# Design review: a minibinder for a plasmid stabilization system protein

The target is a plasmid stabilization system protein from Hyphomicrobiales.

Target sequence: MIRFTPEAATELEDVLRYLAAHSPEGARNVGARIRQVLSNLSEYPLTGMRTSLEPMRRVAVTPYPYLIFYLPGDDEIIVVGIRHAARDPSSMPDQL

Starting binder sequence: SSIFEVLRRRLGEENFEEALEEAKRKAEEEGEPSLFDEEDEEIPHYNLLIARYFRDFFSPDEYVEVLLDFLQ

Folding the sequences together gives this model.
């Protein structure tokens, strides 16, 4: 099962809104890809890379430059963030 | 499809009408009363701006589904 924190839902909205303003087709394509990535995580929760903030992991929304940050669990995945990969590294959820 | 079609489907007609009244009130408070006048279905950015005013009527999980359904 996949859950979102309120913050992660807001971040997803922000990403999609930014994309829609620049490329409506791009927003649609990235949105579809995010759905696929999340579906894969629900089946294989440990696929993402470990981060410095255990137990947080991250997964790329390939081929697009976005990262999804999440907490794996036994019965559910909790998505805690979504960020543009080329953005300021200091703003990433796993920054120390 | 339009964000209103997705919202109406997800909330049902009665809940949608209640949510719409509250959303219009919030938009007016924020100085954007014209957002709800007439929707341009060719502008997803505009529809996503409207969706934000309905966020409180959904759990975070349900809100994500609204966003992704709209973009399909």
């Amino acid at each position: 099962m996949i859950r979102f924190t309120p913050e992660a839902a807001t971040e997803l909205e922000d990403v999609l809104r930014y994309l829609a303003a620049h490329s409506p087709e791009g927003a649609r394509n990235v949105g579809a890809r995010i759905r696929q990535v999340l579906s894969n995580l629900s089946e294989y929760p440990l696929t993402g890379m470990r981060t410095s903030l255990e137990p947080m992991r991250r997964v790329a929304v390939t081929p697009y430059p976005y990262l999804i940050f999440y907490l794996p669990g036994d019965d559910e995945i909790i998505v805690v963030g979504i960020r543009h990969a080329a953005r300021d590294p200091s703003s990433m959820p796993d920054q120390l | 499809s339009s964000i209103f079609e997705v919202l109406r489907r997800r909330l049902g007609e009665e809940n949608f009408e209640e949510a719409l009244e509250e959303a219009k009130r919030k938009a007016e408070e924020e100085g954007e009363p014209s957002l709800f006048d007439e929707e341009d279905e060719e502008i997803p950015h505009y529809n996503l701006l409207i969706a934000r005013y309905f966020r409180d009527f959904f759990s975070p999980d349900e809100y994500v589904e609204v966003l992704l359904d709209f973009l399909q």

All structures and binding outcomes here come from prediction, and none has been measured.

## Helices 4 and 5 against the target

The first mutant changes the starting binder, the initial reference, by L to I at position 7, R to E at 9, I to G at 43 and H to E at 45. Predicted binding is essentially unaffected, and the reference stands. The first three positions have no stable contact with the target, and E45 rests against target A20 and A21 just as histidine does.

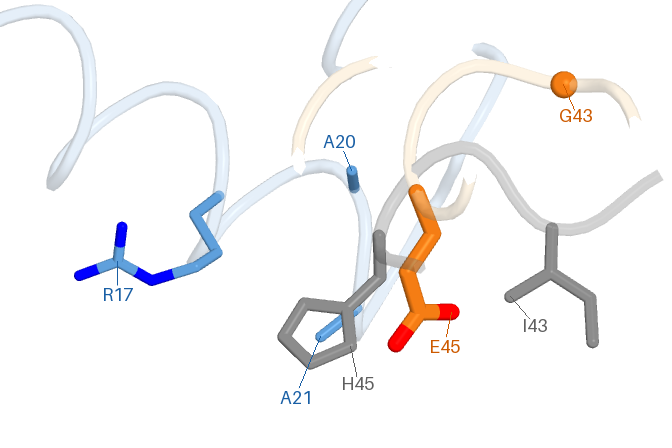
H to E at position 45 and I to G at 43, with old side chains gray, new ones orange, and target R17, A20 and A21 blue. Throughout, dashed lines are the polar contacts of just the one model drawn; the text counts only contacts that most of the models share.

With P to M at position 60, V to I at 64 and L to R at 71, the binder is predicted to bind far worse. In the reference, these residues cover a largely nonpolar track that includes target P6, F4, L12, L16 and A27. Added bulk or charge may fit it poorly, but the mutant has no reliable pose to confirm that.

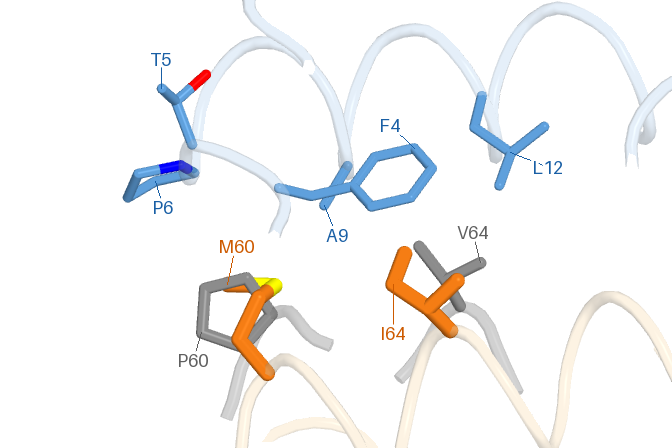
P to M at position 60 and V to I at 64, with target F4, T5, P6, A9 and L12.

The mutant with P to V at position 44, L to V at 48, P to L at 60 and L to V at 67 is classed as strongly reducing predicted affinity. Its placement is uncertain. Shorter valines may fail to reach target L16 and R17 from position 48, or target E13 from 67, although losing either proline could also matter.

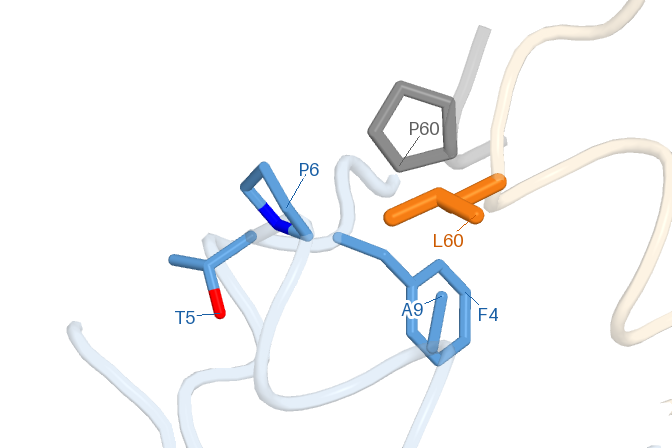
P to L at position 60, overlaid on the reference pose, with target F4, T5, P6 and A9.

The variant with L to V at position 48 and L to H at 67 shows greatly reduced binding in the prediction. Both prolines are intact, yet again no dependable complex emerges. At least one of the two leucines probably supplies important packing along target E13, L16 and R17.

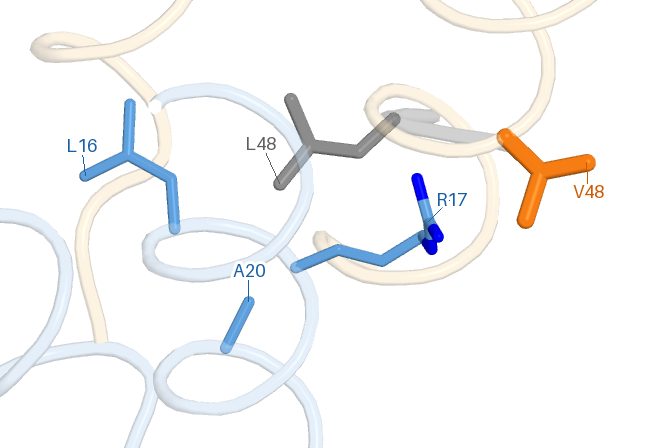
L to V at position 48, with target L16, R17 and A20.

Here E to D at position 30 and L to M at 67 are examined. Modelled binding is about the same, and neither is kept. Position 30 makes no lasting target contact, while M67 preserves the packing against target E13 and adds target L12. Flexible, nonpolar methionine appears to be an adequate substitute for leucine here.

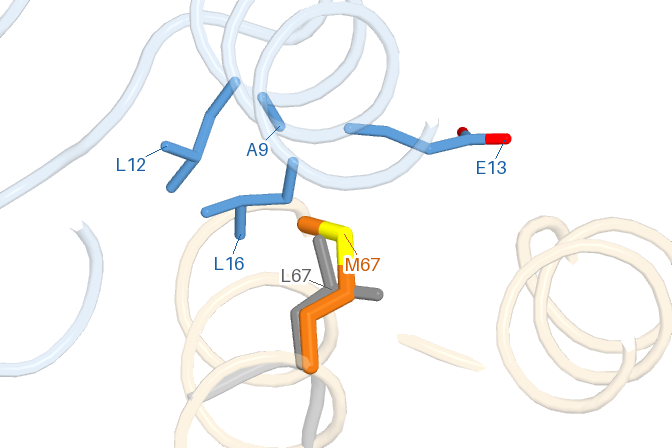
L to M at position 67, with target A9, L12, E13 and L16.

With L to Y at position 49 and L to F at 67 in place, predicted binding is far worse. F67 extends from target E13 to L16 and R17, but Y49 only grazes target R17, which L49 packs against. Binder L48 also loses target L16, and P44 loses target P24, suggesting that the aromatic rings displace helix 4.

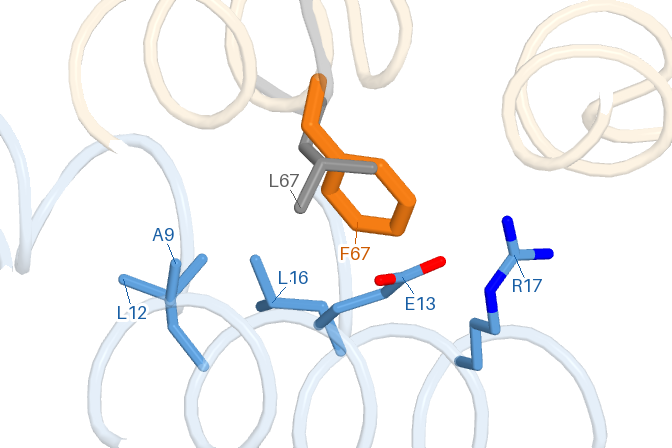
L to F at position 67, with target E13, L16 and R17.

## The target's N-terminal strand and charged side chains

The mutant with D to Y at position 61 and V to A at 64 is predicted to enhance affinity and becomes the reference. D61 forms a salt bridge with target R3 and a hydrogen bond to the target's F4 backbone; Y61 instead lies along target I2, R3 and F4. A64 keeps target F4 but gives up valine's contacts with target A9 and L12. Binder R52 gains a salt bridge to target E13 as E65 loses one to target R35. Alanine may let the helix seat more comfortably, though the two mutations cannot be separated.

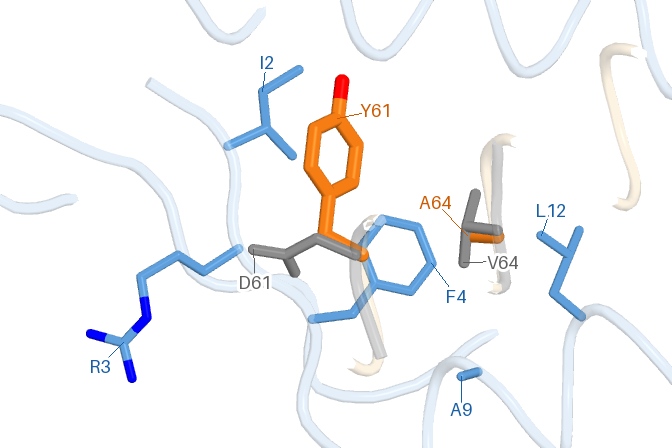
D to Y at position 61 and V to A at 64, with target I2, R3, F4, A9 and L12.

The variant with R to V at position 52 and D to L at 69 shows much weaker computed binding. V52 touches target E13 and R17 but cannot replace arginine's salt bridge to that glutamate, and L69 loses aspartate's bridge to target R35. New packing elsewhere apparently fails to make up for the missing charge pairs.

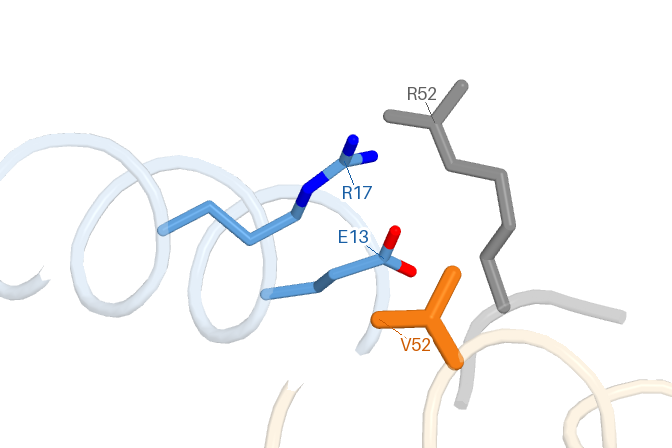
R to V at position 52, with target E13 and R17.

Here H to P at position 45 and L to Q at 48 are examined. Predicted binding is sharply diminished, and the binder cannot be placed reliably. H45 normally meets target A21, and L48 covers target L16 and R17. Proline may distort the start of helix 4, while polar glutamine is probably a poor partner for the target's leucine.

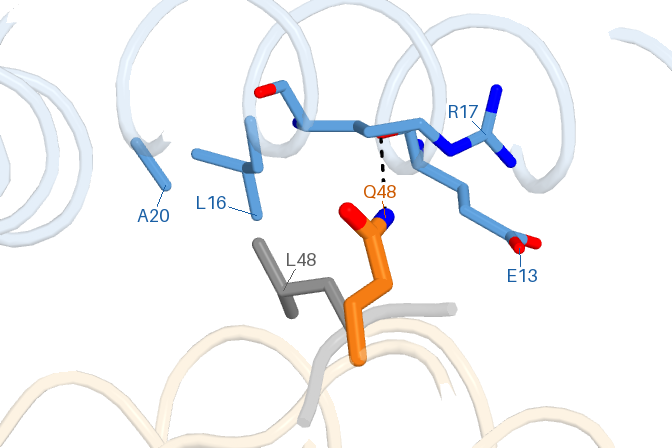
L to Q at position 48, with target E13, L16, R17 and A20.

With H to I at position 45 and D to Y at 69, the binder is expected to bind far worse. Position 45 shifts from target A21 to target R17 and A20, and Y69 makes no stable contact. Loss of the salt bridge to target R35 is again a plausible cause, though it is not tested alone.

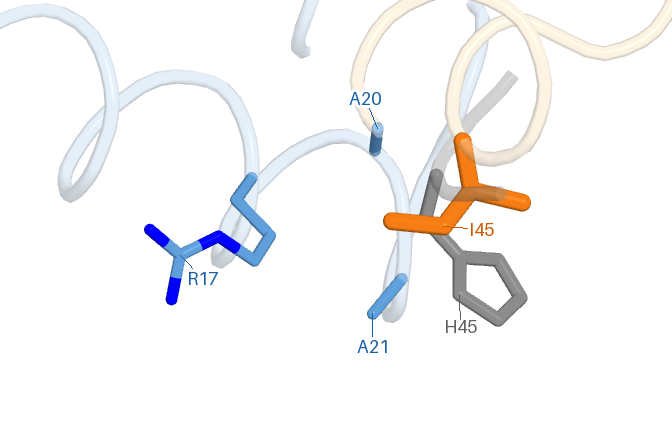
H to I at position 45, with target R17, A20 and A21.

## Helix 5, from target R3 to R35

The mutant with L to F at position 49, A to V at 64 and L to I at 68 is classed as reducing predicted affinity. F49 has only a marginal hold on target R17, V64 regains target A9 and L12, and I68 keeps leucine's contacts with target G31 and R35. These contacts do not clearly explain the decline.

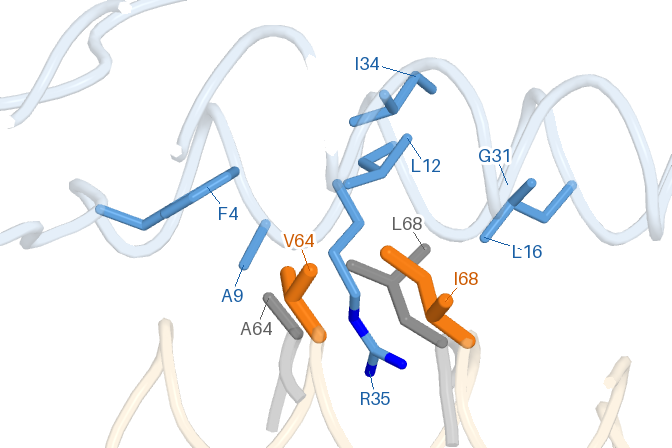
L to I at position 68 and A to V at 64, with target F4, A9, L12, G31 and R35.

The variant with L to R at position 49, I to V at 50, E to D at 62 and L to F at 68 shows reduced modelled binding. R49 loses contact with target R17, possibly through charge repulsion, and positions 50 and 62 remain out of contact. F68 adds target L12 and I34 to G31 and R35, so broader coverage does not guarantee a better design.

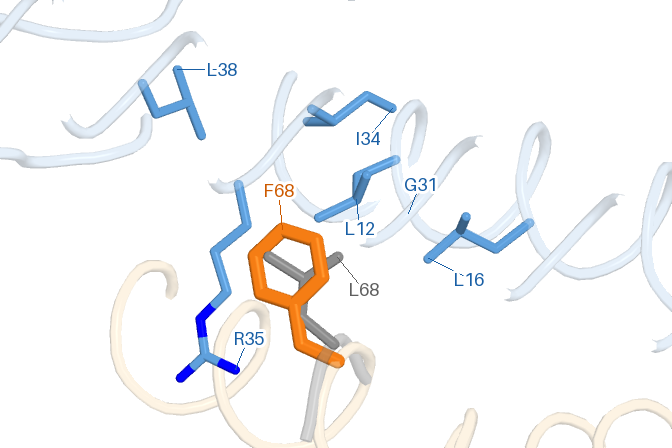
L to F at position 68, with target L12, G31, I34 and R35.

Here E to L at position 39, I to S at 43 and Y to D at 61 are examined. Predicted binding is enhanced, and this mutant, still carrying A64, becomes the reference. D61 recovers its salt bridge to target R3 and its hydrogen bond to the target's F4 backbone. Binder E65 pairs with target R35 again and L68 reaches target L12, while L49 leaves target R17 and R52 loses its bridge to target E13. Neither loop position contacts the target steadily, but they may contribute by influencing how helix 4 begins.

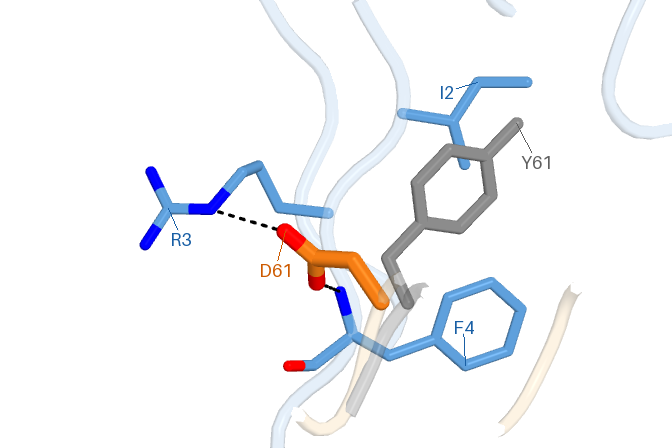
Y to D at position 61, with target I2, R3 and F4.

With L to M at position 48, E to D at 65, L to V at 68 and L to A at 71, the binder is predicted to bind worse. M48 adds target A20, and D65 still pairs with target R35. However, V68 trades target L12 for R35, and A71 keeps target L16 and A27 but loses R28. The smaller side chains may leave this end of the interface underfilled.

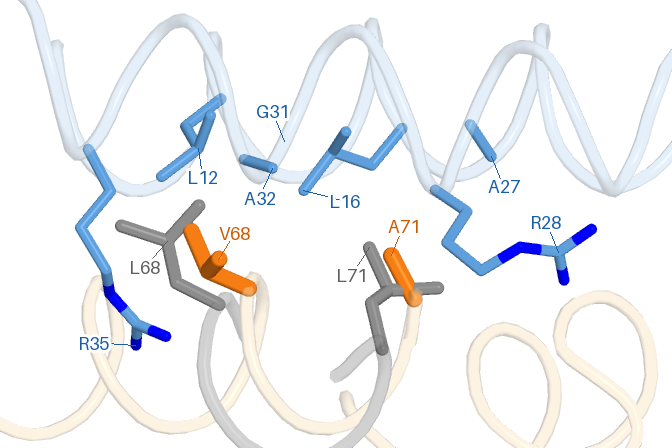
L to V at position 68 and L to A at 71, with target L12, L16, A27, R28, G31 and R35.

## The center at target E13 and the rim at target P24

The mutant with H to I at position 45, D to Y at 61, L to K at 67 and L to F at 68 is classed as greatly lowering predicted affinity. No trustworthy pose results. Lysine would put a charge where L67 packs against target L12 and E13, and burying it may cost more than the nearby glutamate repays. The other three mutations also alter contact residues.

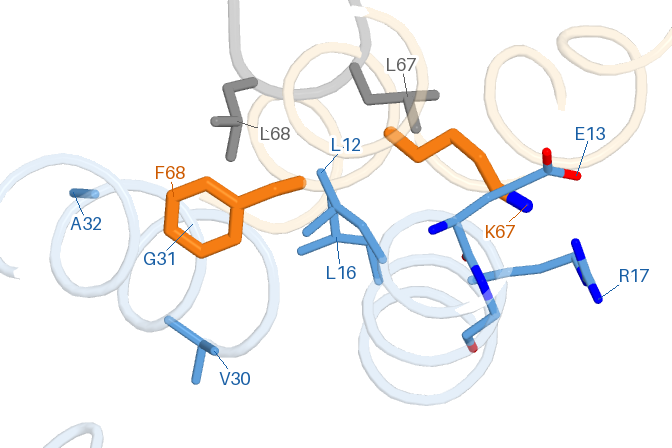
L to K at position 67 and L to F at 68, overlaid on the reference pose, with target L12, E13, L16 and G31.

The variant with R to W at position 55, D to G at 61, Y to H at 63 and L to E at 67 shows far weaker predicted binding. Its docking is unresolved. In the reference, target E13 receives a salt bridge from R55, a hydrogen bond from Y63 and packing from L67. Replacing all three, one with a like charge, probably dismantles this site, and G61 cannot form aspartate's bridge to target R3.

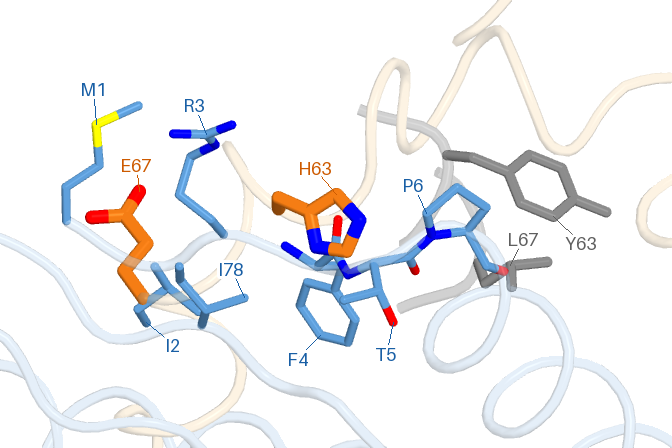
L to E at position 67 and Y to H at 63, overlaid on the reference pose, with target I2, R3, F4, T5 and P6.

Here D to E at position 37, P to I at 44, H to E at 45 and D to T at 61 are examined. Computed binding is enhanced, and all four pass into the reference. Where proline meets only target P24, I44 spans target A20, P24 and R28, plausibly covering more nonpolar surface. E45 retains target A21, and E37 makes no stable contact. T61 keeps the hydrogen bond to the target's F4 backbone without a salt bridge, while binder R55 gains hydrogen bonds to target T10 and the P6 backbone. No single mutation can be credited.

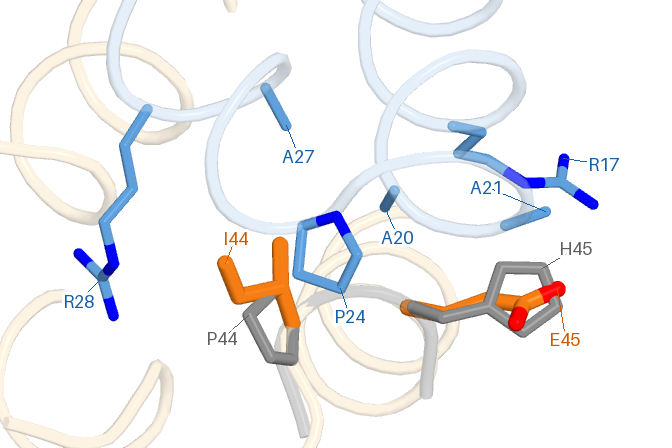
P to I at position 44 and H to E at 45, with target A20, A21, P24 and R28.

With R to F at position 10, E to D at 62 and L to A at 67 in place, predicted binding is worse. Positions 10 and 62 stay out of contact. A67 gives up target L12 and E13 and only brushes target L16, while R55 loses its salt bridge to target E13. Leucine may therefore both fill space and support the neighboring polar contacts.

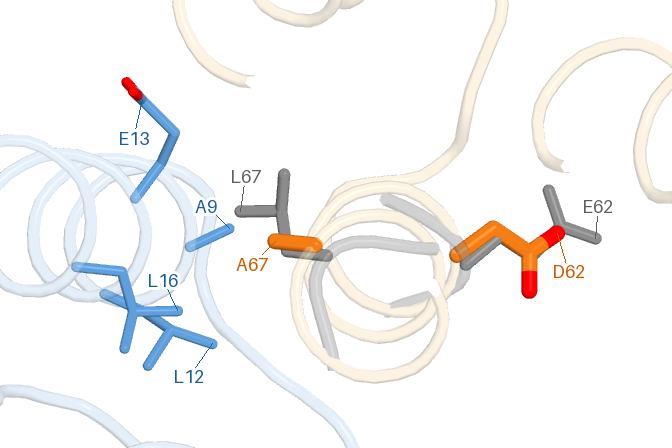
L to A at position 67 and E to D at 62, with target A9, L12, E13 and L16.

## The interface as a whole

The best design differs from the start by E37, L39, S43, I44, E45, T61 and A64. It is predicted to bind far better than the starting binder, and its interface is modelled with confidence.

Best binder sequence: SSIFEVLRRRLGEENFEEALEEAKRKAEEEGEPSLFEELDEESIEYNLLIARYFRDFFSPTEYAEVLLDFLQ

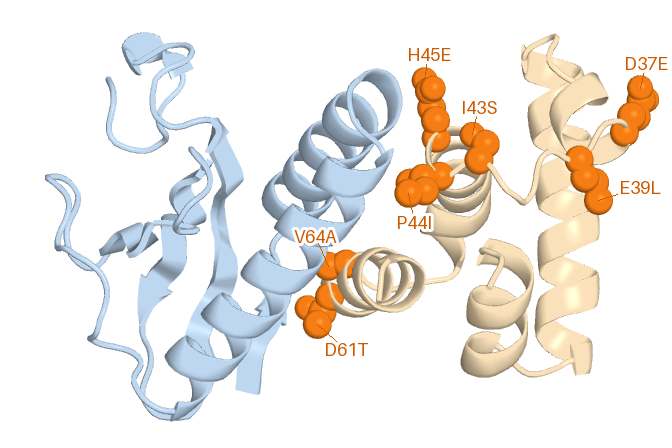
The whole final complex, with the target pale blue, the binder pale orange and side chains that differ from the start as orange spheres.

The predictions favor a core of binder leucines at 48, 67, 68 and 71, covering the target's helices around L12, L16, A27 and G31. Methionine is tolerated at 67, but every mutant with a smaller, aromatic, polar or charged residue in this core fares worse. Because mutations always come in groups, each positional preference is an inference.

Around the core, the predictions favor partners for the target's charges: R52, R55 and Y63 for target E13, and D69 for target R35. Near the target's strand, they favor P60, a small alanine at 64, and threonine or aspartate at 61 to hydrogen-bond with the target's F4 backbone, although tyrosine at 61 also appears in one improved mutant. At the rim by target P24, the best combination has isoleucine at 44 and glutamate at 45.

The changes to avoid, on these predictions, are shrinking or crowding the core leucines, placing a charge at 67, replacing P60, and exchanging the charged residues at 52, 55 and 69 for hydrophobic ones.